# Side-chain replacements in a minibinder against an HPt domain

The target is an HPt domain-containing protein from Pirellulaceae. Its binding site is largely helical and offers acidic, basic and nonpolar side chains.

Target sequence: MDSGSGVQDNELFDELIIEFVDSLEGYLQRMDDFVASKDLDALGREAHKLKGCSGTLGFQKIRLRSELLEHQVRAAFWEEIEPSVAGLWEEIRAVNIDHIRERFLLSKSSGSAS

Starting binder, 66 residues: PPSFAAIRPLLGPDGVEIFAEIMIRLIMRLGRELRRSKDPEERRRLRRLLDRLIEQLPEFIDFYLN

Modelled complex:
């Protein structure tokens, strides 16, 4: 336990996770734009970025779908790309922000060295 | 719970870009909340979080500077 710290990094990372979740719609809207413009390079870069950040922050389903999309883009599998972006949309809509906030509040309570 | 030092190498070059954008968005949101808040305890919490983010941000935006 890092009990001597005046900085609550657990709380800060919970806020970063919330901000990531709030940003997901914007990232997917950009992906939709790249699909529409057939910009495979931009779409691949976005898939790679989302894979890295989501995996690190613990969103494994988003990571796996982003990894699949990255592969499909590299192979130019257009028939699979549009459904994969739709699958990512489904995943971000399934993210339960209220459950994440509850975990955040419980973490504060557990750290009740408060 | 991860540390900022542990997170940075795991993100990779492109993942660092998204993470830095998230840090900046959070700084702006917390700043707005601080401006609006009249609760001294909430203000202290917001200042702590902002100070920590601002302290760490240069390590995540260094690629923009070079």
């Amino acid at each position: 336990m890092d009990s001597g710290s005046g900085v609550q990094d657990n709380e800060l990372f919970d806020e970063l996770i919330i901000e990531f979740v709030d940003s997901l719609e914007g990232y997917l809207q950009r992906m939709d734009d790249f699909v529409a413009s057939k910009d495979l390079d931009a779409l691949g870069r976005e898939a790679h970025k989302l894979k890295g950040c989501s995996g690190t922050l613990g969103f494994q389903k988003i990571r796996l779908r982003s990894e699949l999309l990255e592969h499909q883009v590299r192979a130019a599998f257009w028939e699979e790309i549009e459904p994969s972006v739709a699958g990512l949309w489904e995943e971000i809509r399934a993210v339960n922000i209220d459950h994440i906030r509850e975990r955040f509040l419980l973490s504060k309570s557990s750290g009740s060295a408060s | 719970p991860p540390s900022f030092a542990a997170i940075r190498p795991l993100l990779g070059p492109d993942g660092v870009e998204i993470f830095a954008e998230i840090m900046i968005r959070l700084i702006m949101r917390l700043g707005r909340e601080l401006r609006r808040s009249k609760d001294p305890e909430e203000r202290r919490r917001l200042r702590r979080l902002l100070d920590r983010l601002i302290e760490q941000l240069p390590e995540f935006i260094d690629f923009y500077l070079n």

All structures and effects described here come from prediction, and none has been confirmed by experiment. Each design is made from, and compared with, the best so far, called the incumbent.

1. The first design combines P1L, L26K, L49Q and L53I. Binder Pro1 touches target Asn10, Leu26 lies against target Glu15, Leu16 and Glu19, and Leu49 and Leu53 meet target Leu12. The design comes out far behind in the prediction, with no reliable binding pose. Polar side chains at 26 and 49 may cover the target's leucines poorly.

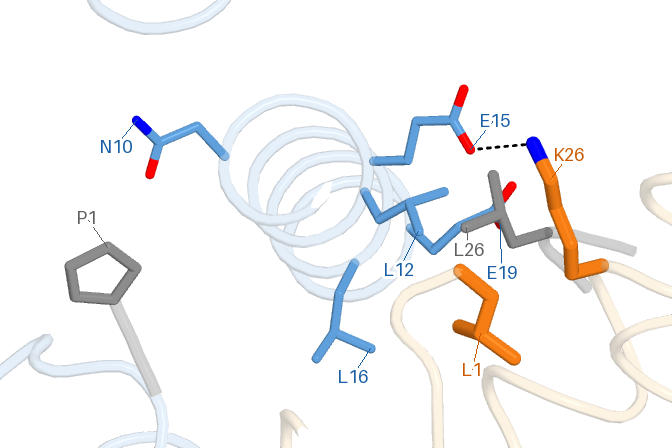
L26K and P1L near target Asn10, Glu15, Leu16 and Glu19, with old side chains gray, new ones orange and target residues blue. Dashes in these pictures mark polar contacts in a single prediction; the discussion ignores those that don't recur across predictions.

2. P1L returns with I7R, E21N and L49V. Binder Ile7 rests on target Phe13 and Thr56, Glu21 hydrogen-bonds to target Tyr27, and Leu49 contacts target Glu11 and Leu12. The modelled interaction gets much weaker, and the binder's position is uncertain. Putting a charge beside Phe13 and shortening residue 49 could both spoil nonpolar packing.

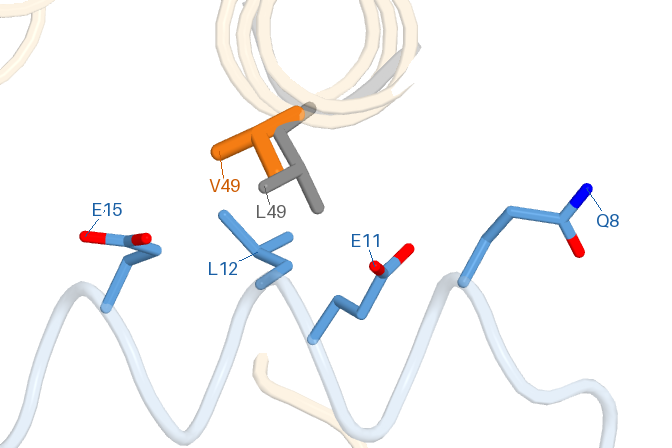
L49V beside target Glu11 and Leu12.

3. Next come R25H and R52M. Binder Arg25 only grazes target Glu19 and Ser23, whereas Arg52 forms a salt bridge with target Asp9 and leans on Val7 and Leu12. The pair is predicted to destabilize the complex severely, leaving no dependable pose. Methionine cannot pair with Asp9, a plausible cause.

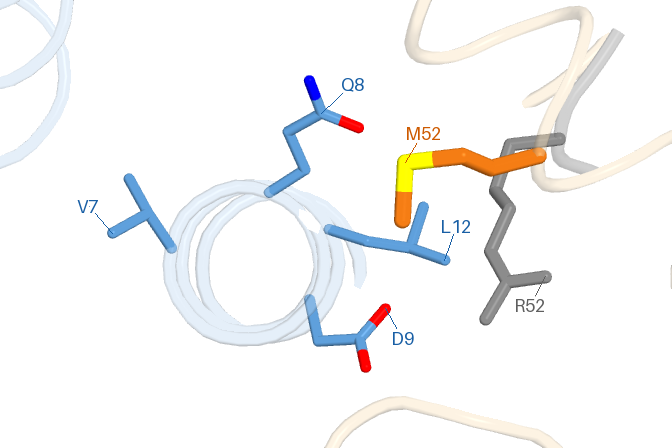
R52M with target Val7, Asp9 and Leu12.

4. This design carries F4A, D14F, G15L and E21M. Binder Phe4 covers target Leu12, Phe13 and Leu16. In the binder's second helix, Asp14 meets target His48 and Lys49, Gly15 skims Lys49 and Cys53, and Glu21 bonds to Tyr27. It falls far behind in the prediction and finds no settled placement. Alanine probably leaves a nonpolar patch bare, while leucine may crowd position 15.

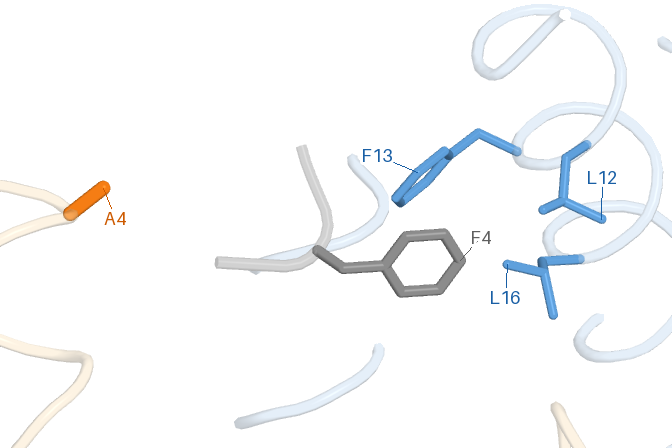
F4A, laid onto the earlier pose, with target Leu12, Phe13 and Leu16.

5. D14E, F19L, L26F and R45K each preserve chemical class. Binder Asp14 adjoins target His48 and Lys49, Phe19 and Leu26 share target Leu16, and Arg45 pairs with target Glu11 and Glu15. The modelled interaction becomes far weaker, without a trustworthy pose. Shape and reach may matter here as much as class.

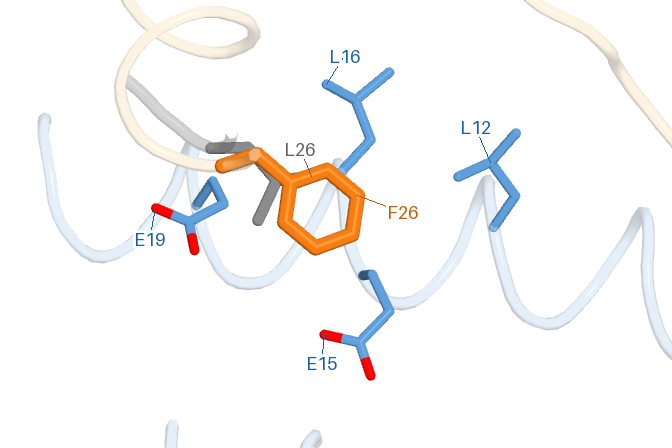
L26F near target Glu15, Leu16 and Glu19.

6. The replacements are I18E, E21V, I22L and R45Q. Binder Ile18 contacts target Tyr27, Lys49 and Cys53, and Ile22 contacts target Leu16, Glu19 and Phe20. Binder Glu21 bonds to target Tyr27, and Arg45 to Glu11 and Glu15. The design comes out level in the prediction, so the incumbent stays. Glu18 takes over the hydrogen bond to Tyr27, Leu22 trades Leu16 for Cys53, and Gln45 hydrogen-bonds to Glu11. Binder Phe19 also reaches target Leu57. These gains may offset the salt bridges lost at Arg45 and between binder Glu17 and target Lys49.

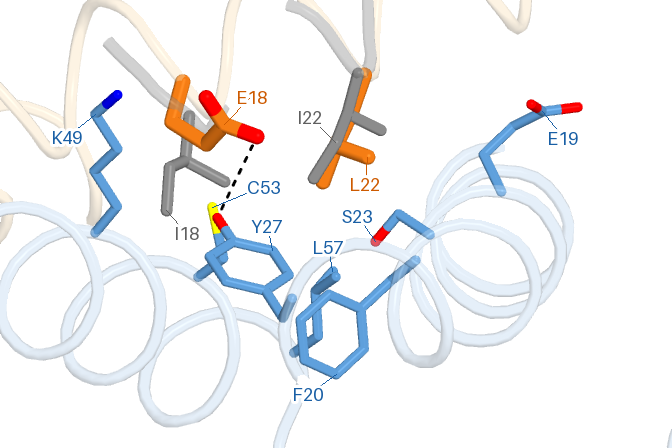
I22L and I18E among target Phe20, Tyr27, Lys49 and Cys53.

7. E21K and I22F alter the binder's hydrogen-bond partner for target Tyr27 and its neighbor, which sits against target Leu16, Glu19 and Phe20. Together they are predicted to destabilize the complex greatly, and no clear pose emerges. A ring may be too bulky where leucine was accommodated.

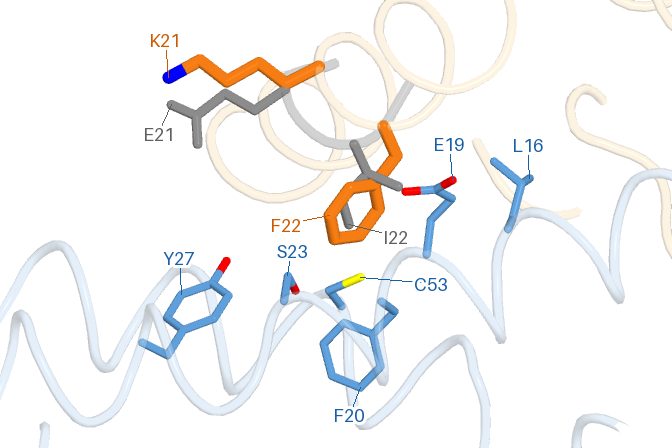
I22F and E21K near target Leu16, Phe20 and Tyr27.

8. L10F, L11I, E17R and I18P are tried together. Binder Leu10 brushes target Thr56, Leu11 touches Cys53 and Thr56, Glu17 pairs with Lys49, and Ile18 lies between Tyr27, Lys49 and Cys53. The design lands far behind in the prediction, its placement unresolved. Proline may distort the second helix, and arginine may repel target Lys49.

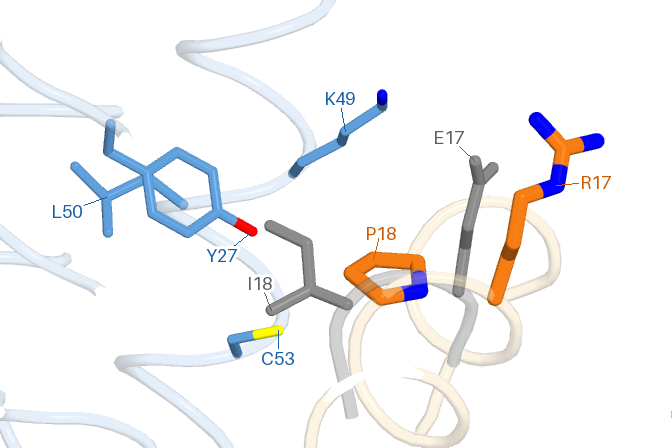
I18P and E17R with target Tyr27, Lys49 and Cys53.

9. E17A, E21V, I22F and L49I change the binder residues that face target Lys49, Tyr27, Phe20 and Leu12, respectively. The modelled interaction weakens sharply, with no credible pose. E21V was tolerated in design 6, whereas I22F recurs from design 7, adding to the suspicion that position 22 lacks room.

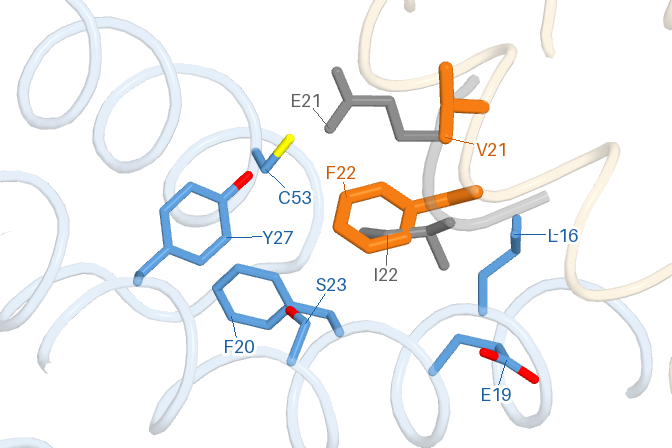
I22F and E21V beside target Leu16, Phe20 and Tyr27.

10. R45Q and R52Q neutralize the binder arginines that pair with target Glu11 and Glu15, and with Asp9. A large destabilization of the complex is predicted. Gln45 hydrogen-bonds to Glu11, while Gln52 merely grazes target Leu12. Since design 6 absorbed R45Q, the likelier cost is losing Arg52, or both charges at once.

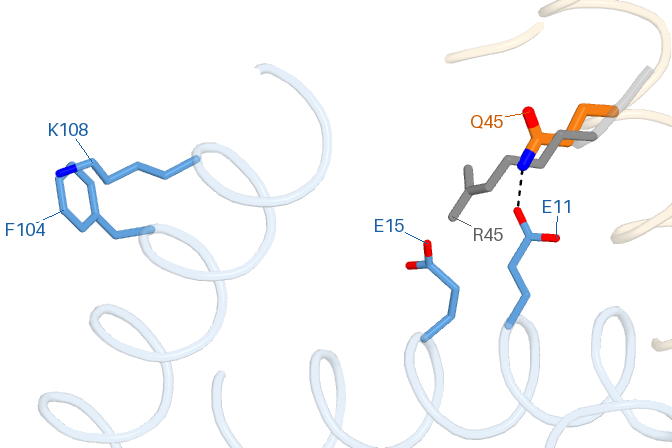
R45Q with target Glu11, Glu15 and Lys108.

11. This design makes F19V, L26I, R45P and L53R. Binder Phe19 and Leu26 cover target Leu16, Arg45 pairs with target Glu11 and Glu15, and Leu53 touches target Leu12. It trails far behind in the prediction and cannot be placed reliably. Possible causes include lost bulk at 19, a proline in the third helix and a charge against Leu12.

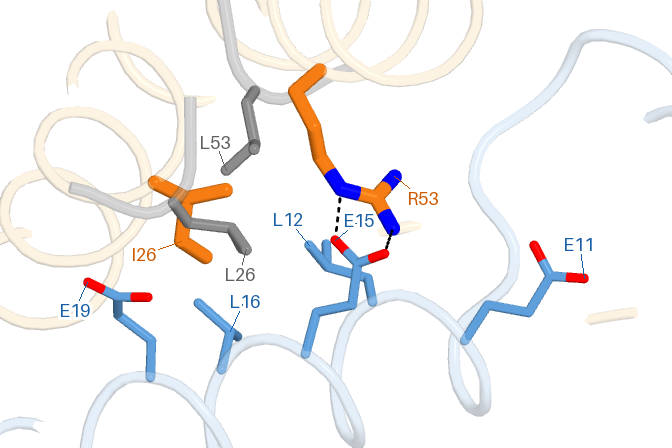
L26I and L53R near target Leu12, Glu15 and Leu16.

12. I18M and L30F both lie in the binder's second helix. Ile18 contacts target Tyr27, Lys49 and Cys53, while Leu30 has no consistent partner. The design comes out ahead in the prediction and becomes the incumbent, carrying both replacements forward. Met18 keeps the old contacts and adds target Leu50, and Phe30 reaches target Glu15, although binder Ile22 loses target Leu16. Longer nonpolar side chains probably bury more surface, but their contributions cannot be separated.

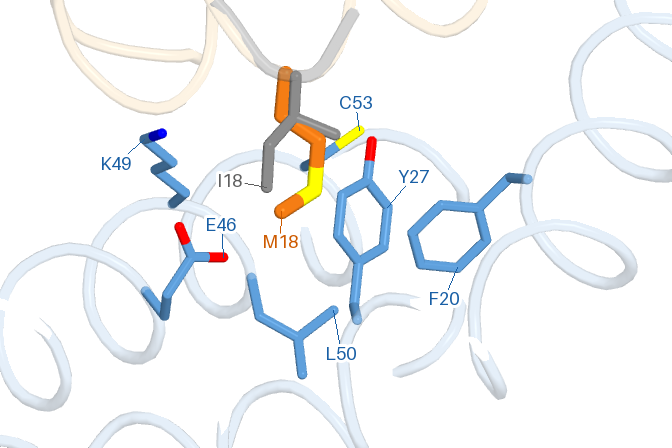
I18M among target Tyr27, Lys49, Leu50 and Cys53.

13. Next are F4L, D14T, M23W and R45K. Binder Phe4 covers target Leu12, Phe13 and Leu16, Asp14 meets His48 and Lys49, Met23 skims Leu16, and Arg45 pairs with Glu11 and Glu15. The modelled interaction gets much weaker. Thr14 and Trp23 behave like their predecessors, but Leu4 loses steady contact and Lys45 retains only Glu11. The missing ring at 4 is a likely cause.

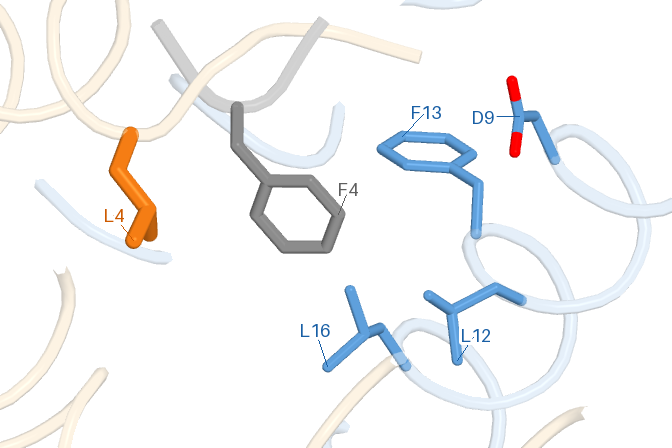
F4L with target Leu12, Phe13 and Leu16.

14. The design combines I7M, D14L, A20I and E41R. Binder Ile7 rests on target Phe13 and Thr56, and Asp14 on His48 and Lys49; Ala20 and Glu41 make no steady target contact. The set is predicted to stabilize the complex, and all of it passes into the new incumbent. Met7 keeps the same partners, Ile20 and Arg41 remain clear of the target, and Leu14 adds target Arg45. Target Phe13 gains binder Pro1 but loses Phe4. Leucine may suit the hydrocarbon stems of the target's basic residues, though its effect is not isolated.

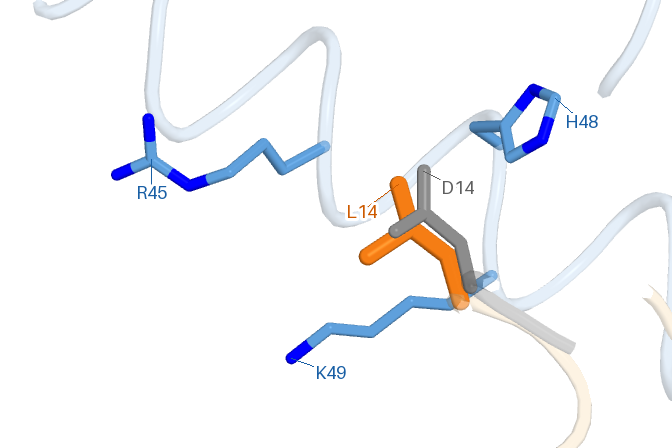
D14L beside target Arg45, His48 and Lys49.

15. P2L, F4W, E17N and M18K follow. Binder Pro2 touches target Phe13, Phe4 meets Asp9, Leu12 and Leu16, and Glu17 pairs with Lys49. Binder Met18 sits among target Phe20, Tyr27, Lys49, Leu50 and Cys53. The design comes out far behind in the prediction. The binder adopts a different pose, with positions 2, 4 and 17 disengaged and Lys18 paired with target Glu15. A positive charge probably suits the pocket beside Lys49 poorly.

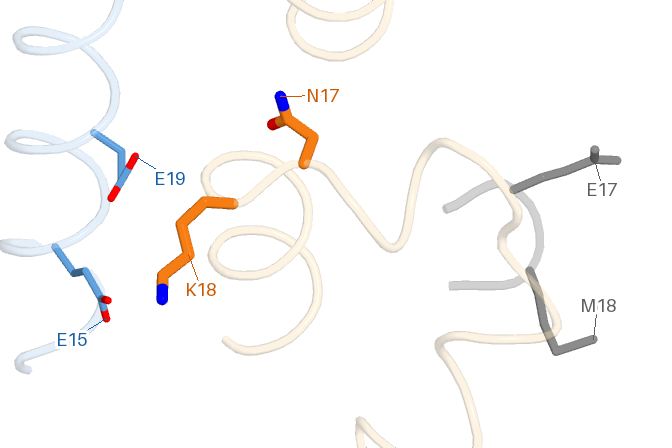
M18K and E17N with target Glu15 and Glu19, the old binder laid onto the new pose.

16. The replacements are L10A, L14E, G15S and F30L. Binder Leu10 touches target Thr56, Leu14 spans Arg45, His48 and Lys49, Gly15 skims Lys49 and Cys53, and Phe30 meets Glu15. The modelled interaction is essentially unchanged, and the incumbent stands. Ala10 loses contact, Glu14 keeps only His48, and Leu30 just brushes Glu15. Perhaps in compensation, Ser15 hydrogen-bonds to the target's His48 backbone and touches Gly52, while binder Arg25 bonds to target Ser23.

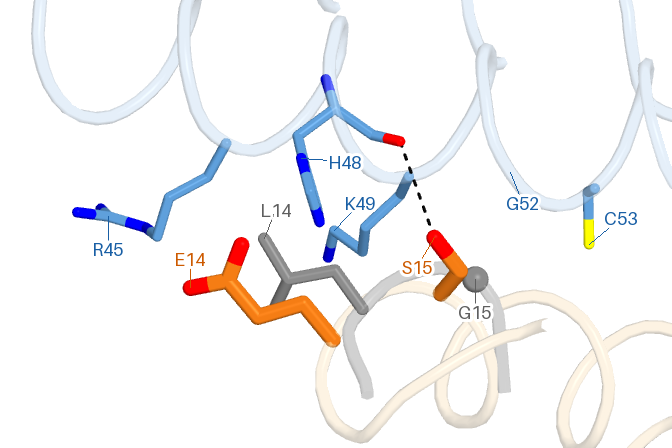
L14E and G15S near target His48, Lys49 and Gly52.

17. This design carries L11E, G15P, F30Y and R48N. Binder Leu11 lies on target Cys53 and Thr56, Gly15 near Lys49 and Cys53, and Phe30 on Glu15, while Arg48 pairs with target Glu11. It is predicted to destabilize the complex strongly, and the pose becomes uncertain. A buried carboxylate at 11, a rigid proline at 15 or the lost salt bridge could be responsible.

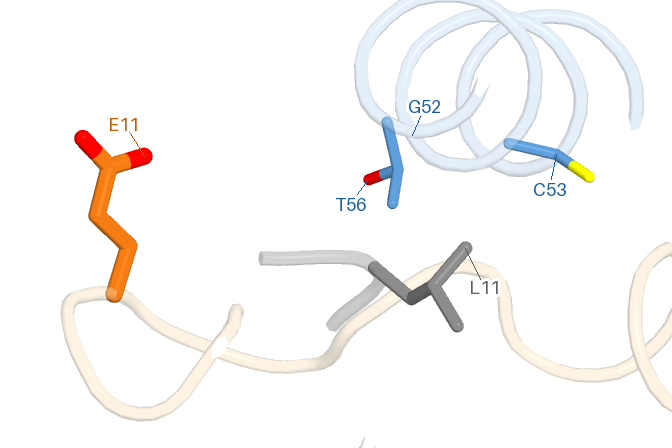
L11E, laid onto the earlier pose, with target Gly52, Cys53 and Thr56.

18. L10Q, E17P, F19Y and R29K are made together. Binder Leu10 touches target Thr56, and Phe19 contacts Leu16, Cys53 and Leu57. Binder Glu17 pairs with target Lys49, and Arg29 with Glu15 and Glu19. The modelled interaction is far weaker. Gln10 and Lys29 hardly reach their partners, Pro17 disengages, and Tyr19 keeps only Leu16. Lost salt bridges and a hydroxyl in a nonpolar pocket probably both contribute.

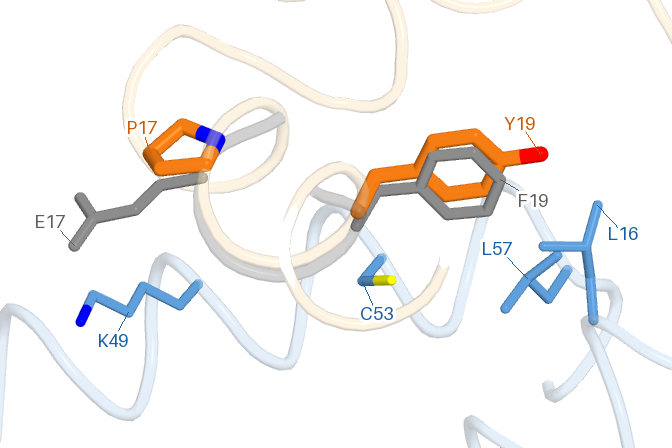
F19Y and E17P with target Leu16, Lys49, Cys53 and Leu57.

Design 14 is the overall best. With I7M, D14L, I18M, A20I, L30F and E41R, it comes out far ahead of the start in the prediction, and its interface is modelled with confidence.

Final binder: PPSFAAMRPLLGPLGVEMFIEIMIRLIMRFGRELRRSKDPRERRRLRRLLDRLIEQLPEFIDFYLN

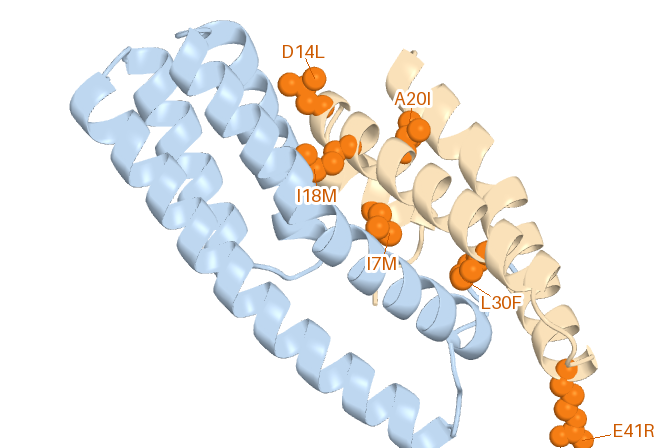
The final complex, with the target pale blue, the binder pale orange and side chains that differ from the start as orange spheres.

The predictions favor a nonpolar core flanked by complementary charges, although grouped replacements make each position's preference an inference. Binder Phe4, Phe19, Leu26, Leu49 and Leu53 cover target Leu12 and Leu16, while Met7 and Leu11 pack around target Thr56. Position 18 does best with methionine reaching target Leu50, and position 22 accepts isoleucine or leucine. Leu14 and Phe30 add packing at the edges but appear replaceable.

Binder arginines at 25, 29, 45, 48 and 52 match target Asp9, Glu11, Glu15 and Glu19, while binder Glu17 and Glu21 meet target Lys49 and Tyr27. Some of these polar contacts can apparently be traded for others. The predictions disfavor resizing Phe4 or Phe19, a ring at 22, anything large at 15, new prolines within helices, positive charge near target Lys49 and the loss of binder Arg52.